Scientist: What is the starting design, and how does it sit on its target?

Colleague: It is an antibody Fv against UPF0102 protein HN659_05780 from Gammaproteobacteria. All structures and changes in binding here are predictions, not measurements. Numbering is sequential along each chain.

Target: MTTQEAGRQAEARAENFLLKKGFSTVNRNYSWKTGEIDLIMEKKDLLVFVEVRLRQNSDYGSGADSVTYSKQTKIINTAKRYLQTSGHKWKSYRFDVVSIGKQIDWIPGAFTLD

Starting design: VH: DVQLQESGPSLVKPSQTLSLTCSVTGDSVSRNFWSWIRKFPGNRLEYMGYVEPEGNAYYNPSLKSRISITRDTSKNQYYLDLNSVTTEDTATYYCANLQDGYWGQGTLVTVSA VL: DIVLTQSPATLSVTPGNSVSLSCRASQSIRASLHWYQQKSHESPRLLIKYADELESGIPSRFRGRGRGTRFRLSINSVETEDFGMYFCQQDSSPLDTFGGGTKLEIK

Co-folded model of the target and the binder:
């Protein structure tokens, strides 16, 4: 299995997990010059930008699951572009991390715009 | 390795259109974000705009009525057209991919009667 | 528009000494601040992305820091090849902007 195939499988697992939590998929792999967002999901008036992380060789670990400040910045900049072009239909938004390994670890609101 | 090279005239008369070409090797103009940046006398840099993989362009609002950025994927080139130039448009023009830090060598364009 | 203000405009240094260059943004850009070096008759050279990520092939004497609105580029033990212009650039909004530059010159 290639690294790309493993990443796509992890994204599909994260998507299905969030679908079961009552979210709906809005976009996959949205990209702009500042980066890429793995999943964009919605539930009611909430829009969620999701970073999917693959943990093949380790159990859950708090430090290893952190999204760096520079990666957060890339995601935030890309999300701002998405919101600008989509007309701001939602009342609120959130940034989540979903770590895929032996189990799925979901961190709602893992970082904020500020 | 990705390489970018600007080509076009070095002298343009006021009111004419400045037209430049960027030739790209080592990457496809259809897959990335390709920008034009200019440097004025006195070392001020200005971001002019870009063309995206879908073929759409974004323009600096200060230039919007005068600027066009287009591409030809068969030649692996993209282009700058700046209409109605004045002496204020005298600058060194660069093509660039800012995401990966690739810049052309730059070409000085002088606008003079 | 997001304005980047660089200071000082000119910085004179004797080779071997260390310097620090400042870039201030008119609003928070988080880590969306990148540093370029430009020597006479050359294209800009990317040194640092995202405030503190040193680009491949750039000497470790270059170091960036900062977040939000205040950023600095440090050069430890300046070498003669380091003289030239330094620009900060931001890409946190659709319109990228550049600072006015700092000229690093021999004292």
């Amino acid at each position: 299995m290639t690294t790309q195939e493993a990443g796509r499988q992890a994204e599909a697992r994260a998507e299905n997990f969030l679908l079961k939590k009552g979210f709906s998929t809005v976009n996959r792999n949205y990209s702009w010059k500042t980066g890429e967002i793995d999943l964009i999901m919605e539930k009611k008036d909430l829009l969620v930008f999701v970073e999917v992380r693959l943990r093949q060789n380790s159990d859950y670990g708090s430090g290893a699951d952190s999204v760096t400040y520079s990666k957060q910045t890339k995601i935030i900049n890309t999300a701002k572009r998405y919101l600008q072009t989509s007309g701001h239909k939602w009342k609120s938004y959130r940034f989540d991390v979903v770590s895929i390994g032996k189990q799925i670890d979901w961190i709602p609101g893992a970082f904020t715009l500020d | 390795d990705v390489q970018l090279q600007e080509s076009g005239p070095s002298l343009v008369k006021p009111s004419q259109t400045l037209s430049l070409t960027c030739s790209v090797t080592g990457d496809s103009v259809s897959r990335n974000f390709w920008s034009w940046i200019r440097k004025f006398p006195g070392n001020r840099l200005e971001y002019m705009g870009y063309v995206e993989p879908e073929g759409n362009a974004y323009y600096n609002p200060s230039l919007k009525s005068r600027i066009s950025i287009t591409r030809d994927t068969s030649k692996n080139q993209y282009y700058l057209d700046l209409n109605s130039v004045t002496t204020e448009d005298t600058a060194t023009y660069y093509c660039a991919n800012l995401q990966d830090g690739y810049w052309g060598q730059g070409t000085l364009v002088t606008v003079s009667a | 528009d997001i304005v980047l203000t660089q200071s000082p405009a000119t910085l004179s240094v004797t080779p071997g000494n260390s310097v620090s260059l400042s870039c201030r943004a008119s609003q928070s850009i988080r880590a969306s601040l990148h540093w370029y070096q430009q020597k006479s008759h050359e294209s800009p050279r990317l040194l640092i992305k995202y405030a503190d990520e040193l680009e491949s092939g750039i000497p470790s004497r270059f170091r960036g820091r900062g977040r939000g609105t205040r950023f600095r580029l440090s050069i430890n033990s300046v070498e003669t090849e380091d003289f030239g212009m330094y620009f900060c650039q931001q890409d946190s909004s659709p319109l990228d902007t550049f600072g006015g530059g700092t000229k690093l010159e021999i004292k």

Heavy-chain F33, Y50 and Q99 and light-chain P94 and D96 surround target W32 and K33, where a strand turns into a loop. Light-chain CDR-L1, CDR-L2 and framework R67 lie along a target helix, from Y69 to N77.

Scientist: What does heavy-chain F33L do? That CDR-H1 ring rests against target W32 and K33.

Colleague: Computed binding goes down sharply, and the antibody cannot be placed reliably. Leucine is hydrophobic too, but probably lacks the broad, flat face that these two side chains need.

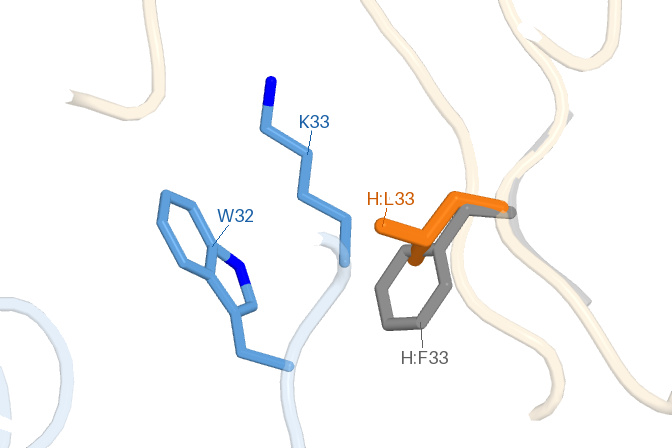
Heavy-chain F33L overlaid on the earlier pose near target W32 and K33, with the old side chain gray, the new one orange and target residues blue. Dashes in these pictures mark polar contacts in a single prediction; the text follows the consensus of the predictions, so the two can differ.

Scientist: And light-chain A31P/S92K/D96Q? A31 touches target Y69, S70 and T73, with a backbone hydrogen bond to T73. S92 grazes target N77 and K80, and D96 forms a salt bridge with target K33.

Colleague: This design scores far below the start, with no trustworthy pose. Proline lacks a backbone NH, lysine brings positive charge near K80, and glutamine cannot form a salt bridge. Any of these could be responsible.

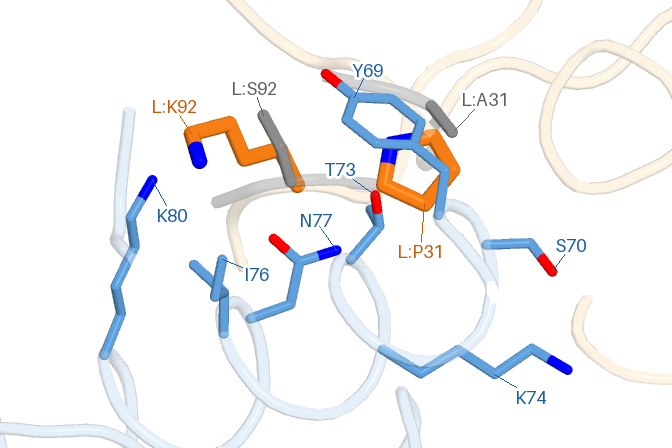
Light-chain A31P/S92K overlaid on the earlier pose, with target residues including Y69, T73, N77 and K80.

Scientist: Heavy-chain Y50, in CDR-H2, hydrogen-bonds to target W32 and leans on K33. What about Y50D?

Colleague: The swap is predicted to be neutral. The aspartate forms a salt bridge with K33, while heavy-chain Y47 gains a hydrogen bond to K33 and heavy-chain E52 meets W32. These seem only to repay the loss of the ring, so the start remains our reference, the best design so far.

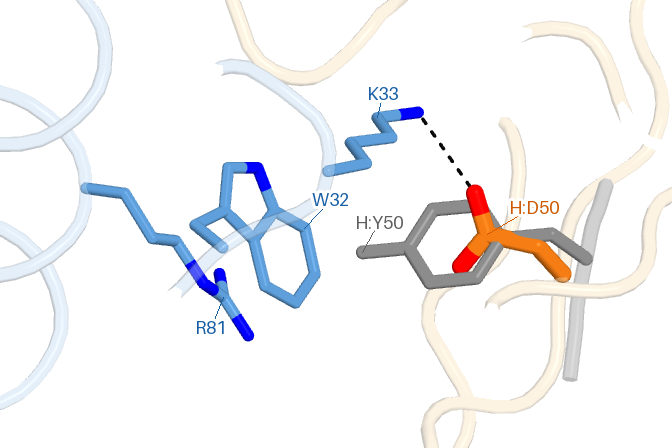
Heavy-chain Y50D with target W32, K33 and R81.

Scientist: How does light-chain P94A fare? That CDR-L3 proline sits against target W32.

Colleague: It is predicted to bind more tightly and becomes the reference. Alanine keeps the W32 contact, and neighboring light-chain S93 gains a backbone hydrogen bond to target K33. Removing proline's constraint may let the loop settle into a better position.

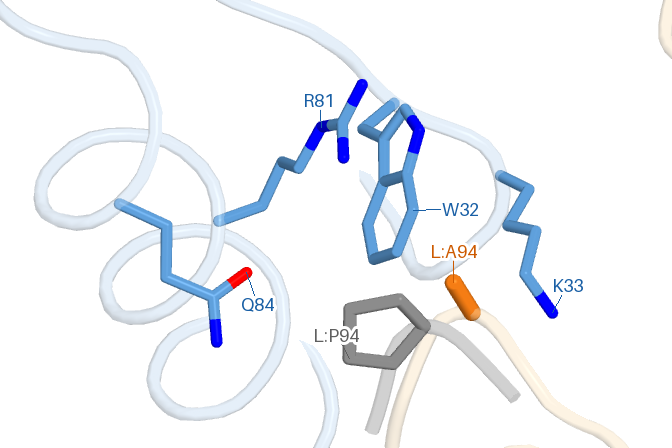
Light-chain P94A with target W32, K33, R81 and Q84.

Scientist: What if heavy-chain F33, against target W32 and K33, gets a hydroxyl through F33Y?

Colleague: Predicted affinity is about the same, and the swap is not kept. Tyrosine touches the same two residues, which fits the idea that the ring is what counts.

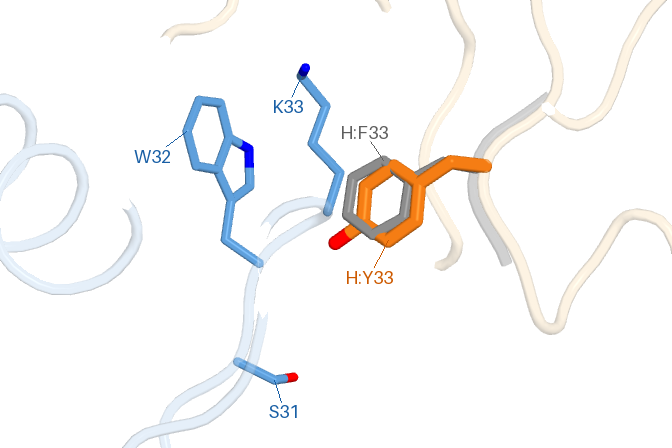
Heavy-chain F33Y with target S31, W32 and K33.

Scientist: Light-chain D91, in CDR-L3, only brushes target K33, T34 and N77. What does D91E do?

Colleague: It scores below the reference. Glutamate reaches K33 for a salt bridge and contacts T34, and light-chain E53 pairs with target K74, but light-chain Y50 loses target S70. Perhaps fitting the longer side chain shifts the antibody on the helix, at a cost the salt bridges cannot cover.

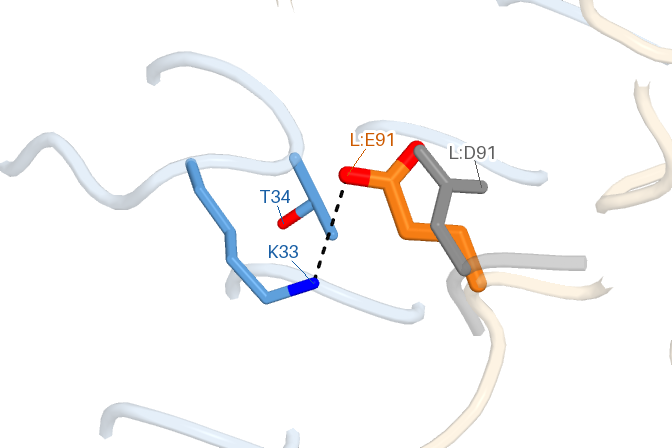
Light-chain D91E with target K33 and T34.

Scientist: What about light-chain E53G/S93T? E53, in CDR-L2, hydrogen-bonds to target S70, and S93 has its backbone bond to target K33.

Colleague: Computed binding goes down. Glycine makes no lasting contact and threonine only skims target W32 and K33, although light-chain Y50 picks up target T73. Both hydrogen bonds are gone, and either loss could matter.

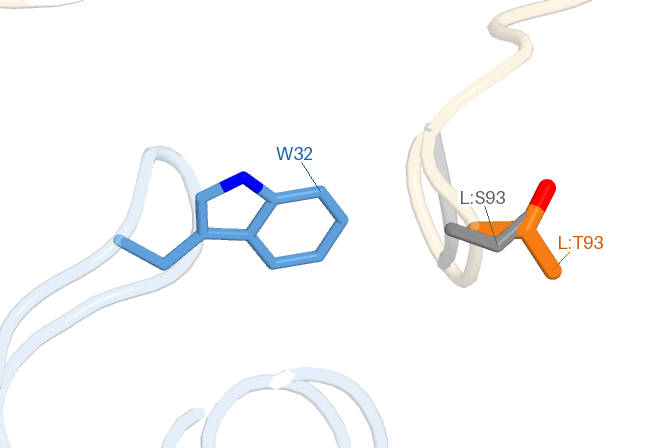
Light-chain S93T with target W32.

Scientist: Take heavy-chain F33W with light-chain I29S/S93P. F33 covers target W32 and K33, I29 hardly reaches target T73, and S93 bonds to K33.

Colleague: Predicted affinity is far lower, and the pose is uncertain. Tryptophan may be too bulky, serine may weaken the support for CDR-L1, and proline may distort CDR-L3. These effects cannot be separated.

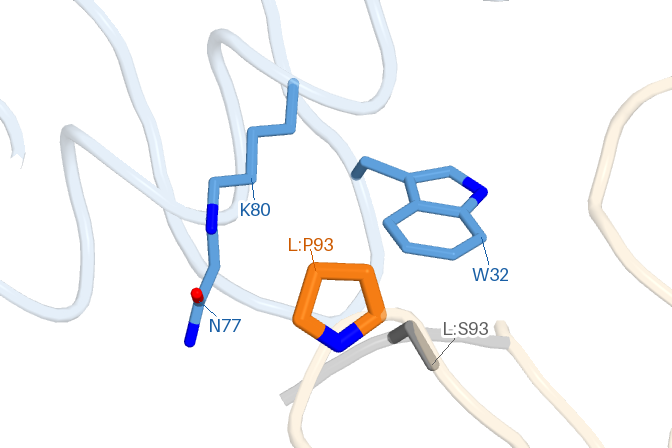
Light-chain S93P with target W32, N77 and K80.

Scientist: And heavy-chain Y50F with light-chain S32L/S92W? Y50 hydrogen-bonds to target W32, S32 does so to target N77, and S92 lightly touches target T34 and N77.

Colleague: The design is predicted to bind much more weakly. Phenylalanine stays against target W32 and K33, leucine meets T34, T73 and N77, and tryptophan meets I76, N77 and K80. New polar links appear too, including heavy-chain Y58 to target R81. But both original hydrogen bonds vanish, light-chain S93 and A94 let go of K33 and W32, and light-chain Y50 leaves target S70. The added bulk may pry CDR-L3 from its place.

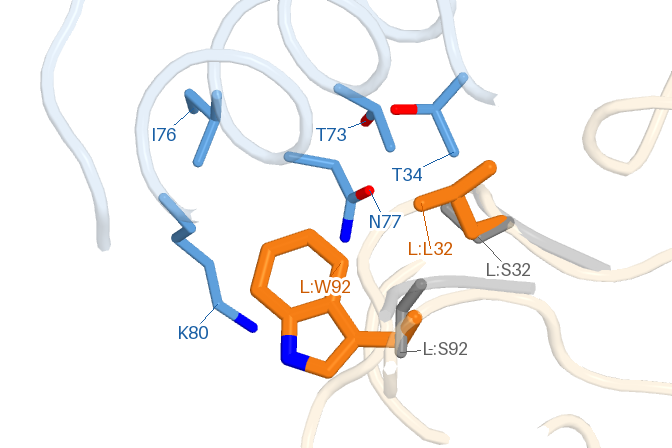
Light-chain S32L/S92W with target T34, T73, I76, N77 and K80.

Scientist: Neither heavy-chain R31, in CDR-H1, nor Y58, in CDR-H2, has a stable target contact. What does R31K/Y58E do?

Colleague: Computed binding goes up, and both swaps join P94A in the reference. K31 still makes no steady contact, while E58 forms a salt bridge with target R81. That pairing is the likeliest explanation, though neither swap appears alone.

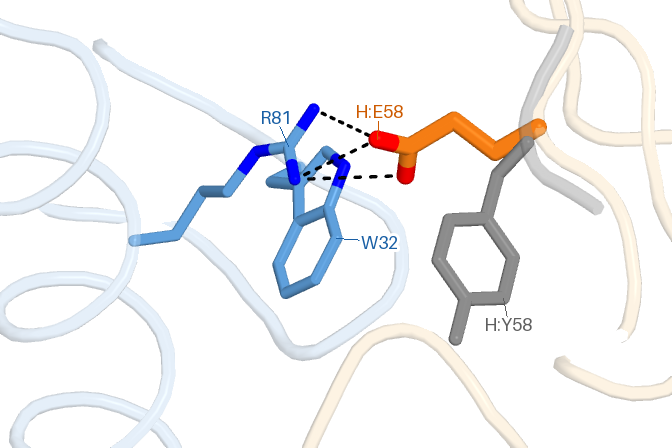
Heavy-chain Y58E with target W32 and R81.

Scientist: What about light-chain A31K/S93R/D96N? A31 fits against target Y69 and T73, while S93 and D96 both hold target K33.

Colleague: It scores far below the reference, and no dependable pose emerges. Adding two positive charges and removing an acid plausibly suits this lysine-bearing surface poorly. Lysine could also crowd the helix.

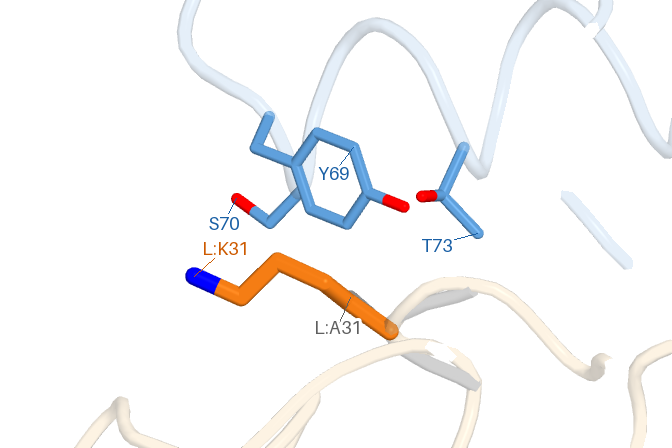
Light-chain A31K overlaid on the earlier pose, with target Y69, S70 and T73.

Scientist: Light-chain R30, in CDR-L1, lies across target Y69, T73 and I76, hydrogen-bonds to Q72 and T73, and pairs with D114. How does R30M fare?

Colleague: Computed binding hardly moves, so the reference stands. Methionine rests on Y69, Q72, T73 and I76 without the polar bonds, and heavy-chain Q99 loses its contact with target K33. Arginine's long hydrocarbon stem may be its most useful part here.

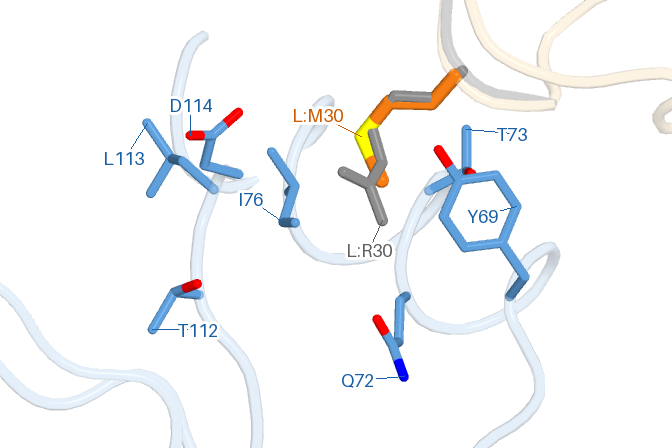
Light-chain R30M with target residues including Y69, Q72, T73, I76 and D114.

Scientist: Consider heavy-chain Y50D/Q99H with light-chain S93W. Y50 bonds to target W32, and all three contact target K33, Q99 from CDR-H3.

Colleague: The combination is predicted to be strongly deleterious. D50 again pairs with K33, but histidine scarcely reaches it, tryptophan lies against target K80 instead, and light-chain A94 loses W32. Since Y50D alone is neutral in the starting design, suspicion falls on the other two swaps or the combination.

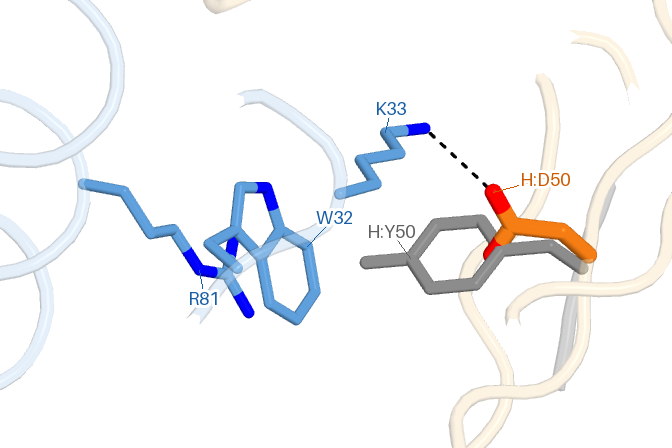
Heavy-chain Y50D with target W32, K33 and R81.

Scientist: And heavy-chain F33Y/D100Y? F33 sits on target W32 and K33, while D100, in CDR-H3, has no regular target partner.

Colleague: Predicted affinity is lower. Y33 keeps both contacts and Y100 finds none, while heavy-chain Q99 slips off K33. As F33Y alone is neutral on an earlier reference, D100Y may be unsettling CDR-H3.

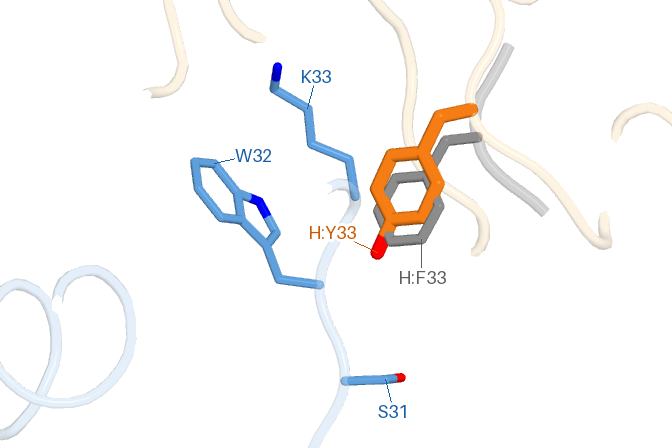
Heavy-chain F33Y with target S31, W32 and K33.

Scientist: What about heavy-chain F33Y with light-chain R30M/D91N? F33 contacts target W32 and K33, R30 spans the helix and pairs with target D114, and D91 grazes target T34.

Colleague: This design scores above the reference and replaces it. Y33 keeps its partners, M30 covers target Y69, T73 and I76, N91 brushes T34 and N77, and light-chain Y50 gains T73. F33Y and R30M are each neutral alone, so the gain may come from D91N or the combination. Asparagine might spare the cost of burying an unpaired charge, but the contacts offer no clear explanation.

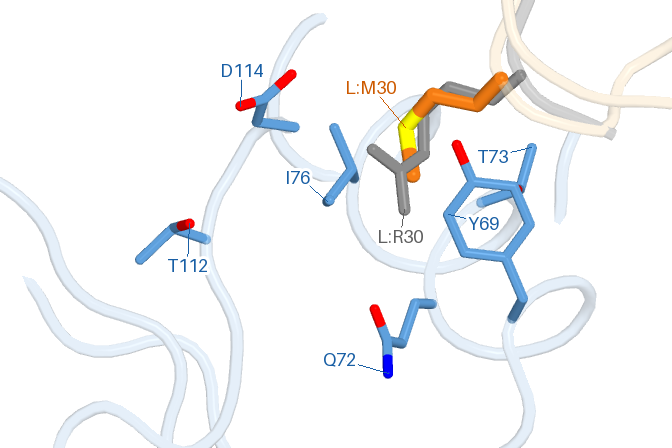
Light-chain R30M with target residues including Y69, T73, I76 and D114.

Scientist: How about heavy-chain E58D with light-chain Y50R/S92A? E58 pairs with target R81, this CDR-L2 tyrosine lies on target S70, T73 and K74, and S92 skims target T34 and N77.

Colleague: Computed binding goes down steeply, leaving the pose unresolved. Aspartate may fall short of R81, and arginine replaces a ring with a positive charge beside K74. No single swap can be blamed.

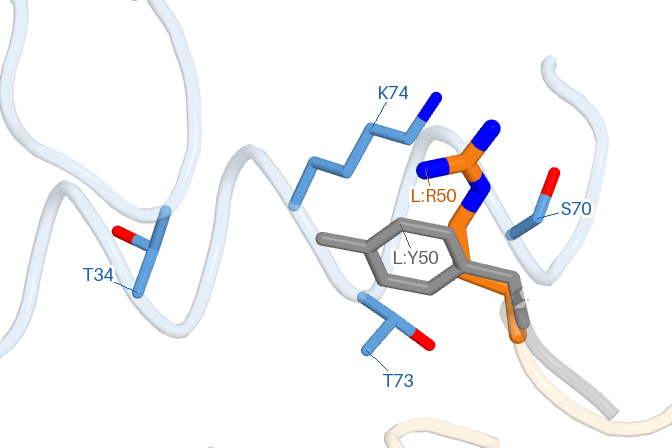
Light-chain Y50R overlaid on the earlier pose, with target T34, S70, T73 and K74.

Scientist: And heavy-chain Y33M with light-chain A94V/D96R? Y33 and A94 both touch target W32 and K33, A94 through a backbone hydrogen bond to the lysine, and D96 is that lysine's salt-bridge partner.

Colleague: It is predicted to bind far more weakly, without a credible placement. Losing the ring, adding a branched side chain and reversing the charge facing K33 could each disrupt this cluster.

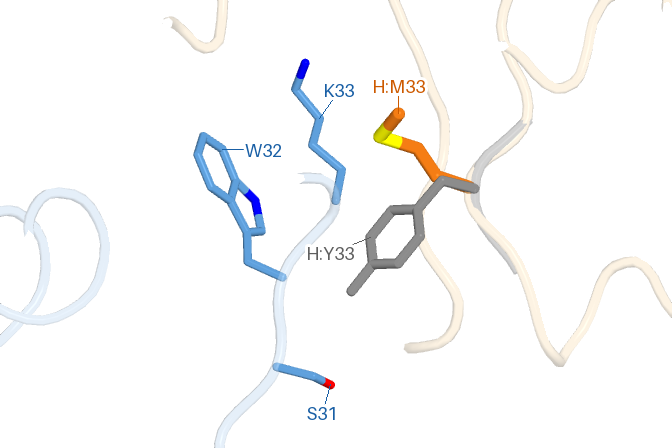
Heavy-chain Y33M overlaid on the earlier pose, with target S31, W32 and K33.

Scientist: What does heavy-chain Y50E with light-chain S93E do? Y50 bonds to target W32 and touches K33, and S93 makes its backbone bond to K33.

Colleague: The pair is predicted to be deleterious. E50 forms a salt bridge with K33, heavy-chain E52 pairs with target R81, and light-chain S28 bonds to target D114. However, the W32 hydrogen bond goes, E93 has no lasting contact, and light-chain Y50 loses target S70. The new links apparently cannot make up for these losses.

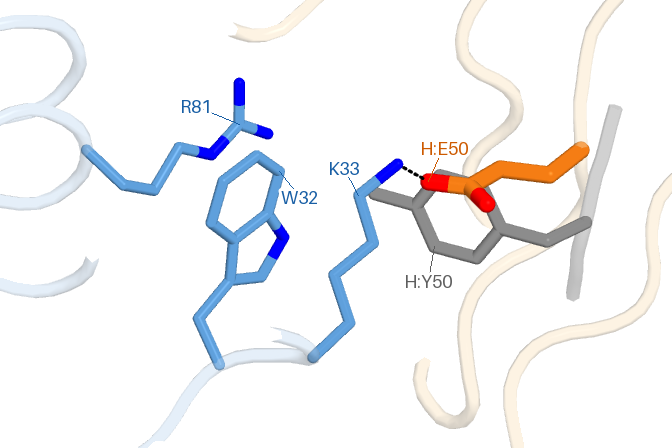
Heavy-chain Y50E with target W32, K33 and R81.

Scientist: Which design comes out best overall?

Colleague: The one with heavy-chain R31K/F33Y/Y58E and light-chain R30M/D91N/P94A. Its predicted affinity is far higher than the start's, and its interface is modelled with confidence.

Final design: VH: DVQLQESGPSLVKPSQTLSLTCSVTGDSVSKNYWSWIRKFPGNRLEYMGYVEPEGNAEYNPSLKSRISITRDTSKNQYYLDLNSVTTEDTATYYCANLQDGYWGQGTLVTVSA VL: DIVLTQSPATLSVTPGNSVSLSCRASQSIMASLHWYQQKSHESPRLLIKYADELESGIPSRFRGRGRGTRFRLSINSVETEDFGMYFCQQNSSALDTFGGGTKLEIK

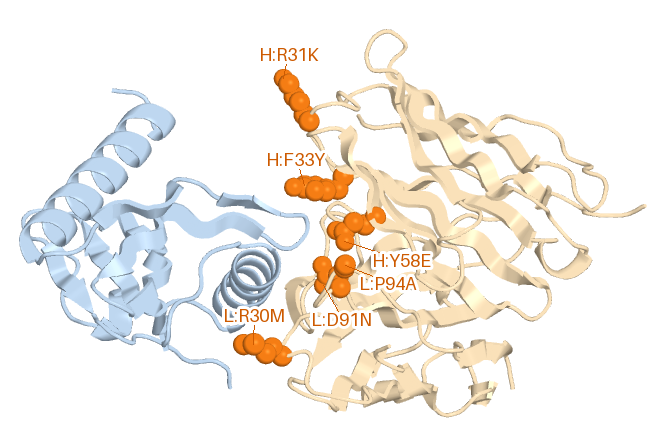
The final complex, with the target pale blue, the binder pale orange and side chains that differ from the start as orange spheres.

Scientist: So what does this target want from a binder?

Colleague: Around target W32 and K33, the predictions favor phenylalanine or tyrosine at heavy-chain 33, glutamine at heavy-chain 99, and tyrosine at heavy-chain 50, where aspartate is also tolerated. From the light chain they favor S93 and A94, small residues whose backbones bond to K33, and D96 for the salt bridge. Heavy-chain E58 supplies an acid for target R81.

Along the helix, they favor a long methionine or arginine at light-chain 30, compact A31 and S32, the ring of light-chain Y50, and E53 bonding to target S70, with R67 against target Y69. The best design has uncharged asparagine at light-chain 91.

They disfavor leucine at heavy-chain 33 and glutamate at light-chain 91. On evidence from combined swaps, they also argue against bulk in CDR-L3, removing light-chain D96, and positive charge near the target's lysines. An extra salt bridge is no guarantee of tighter predicted binding when existing contacts are lost to make it.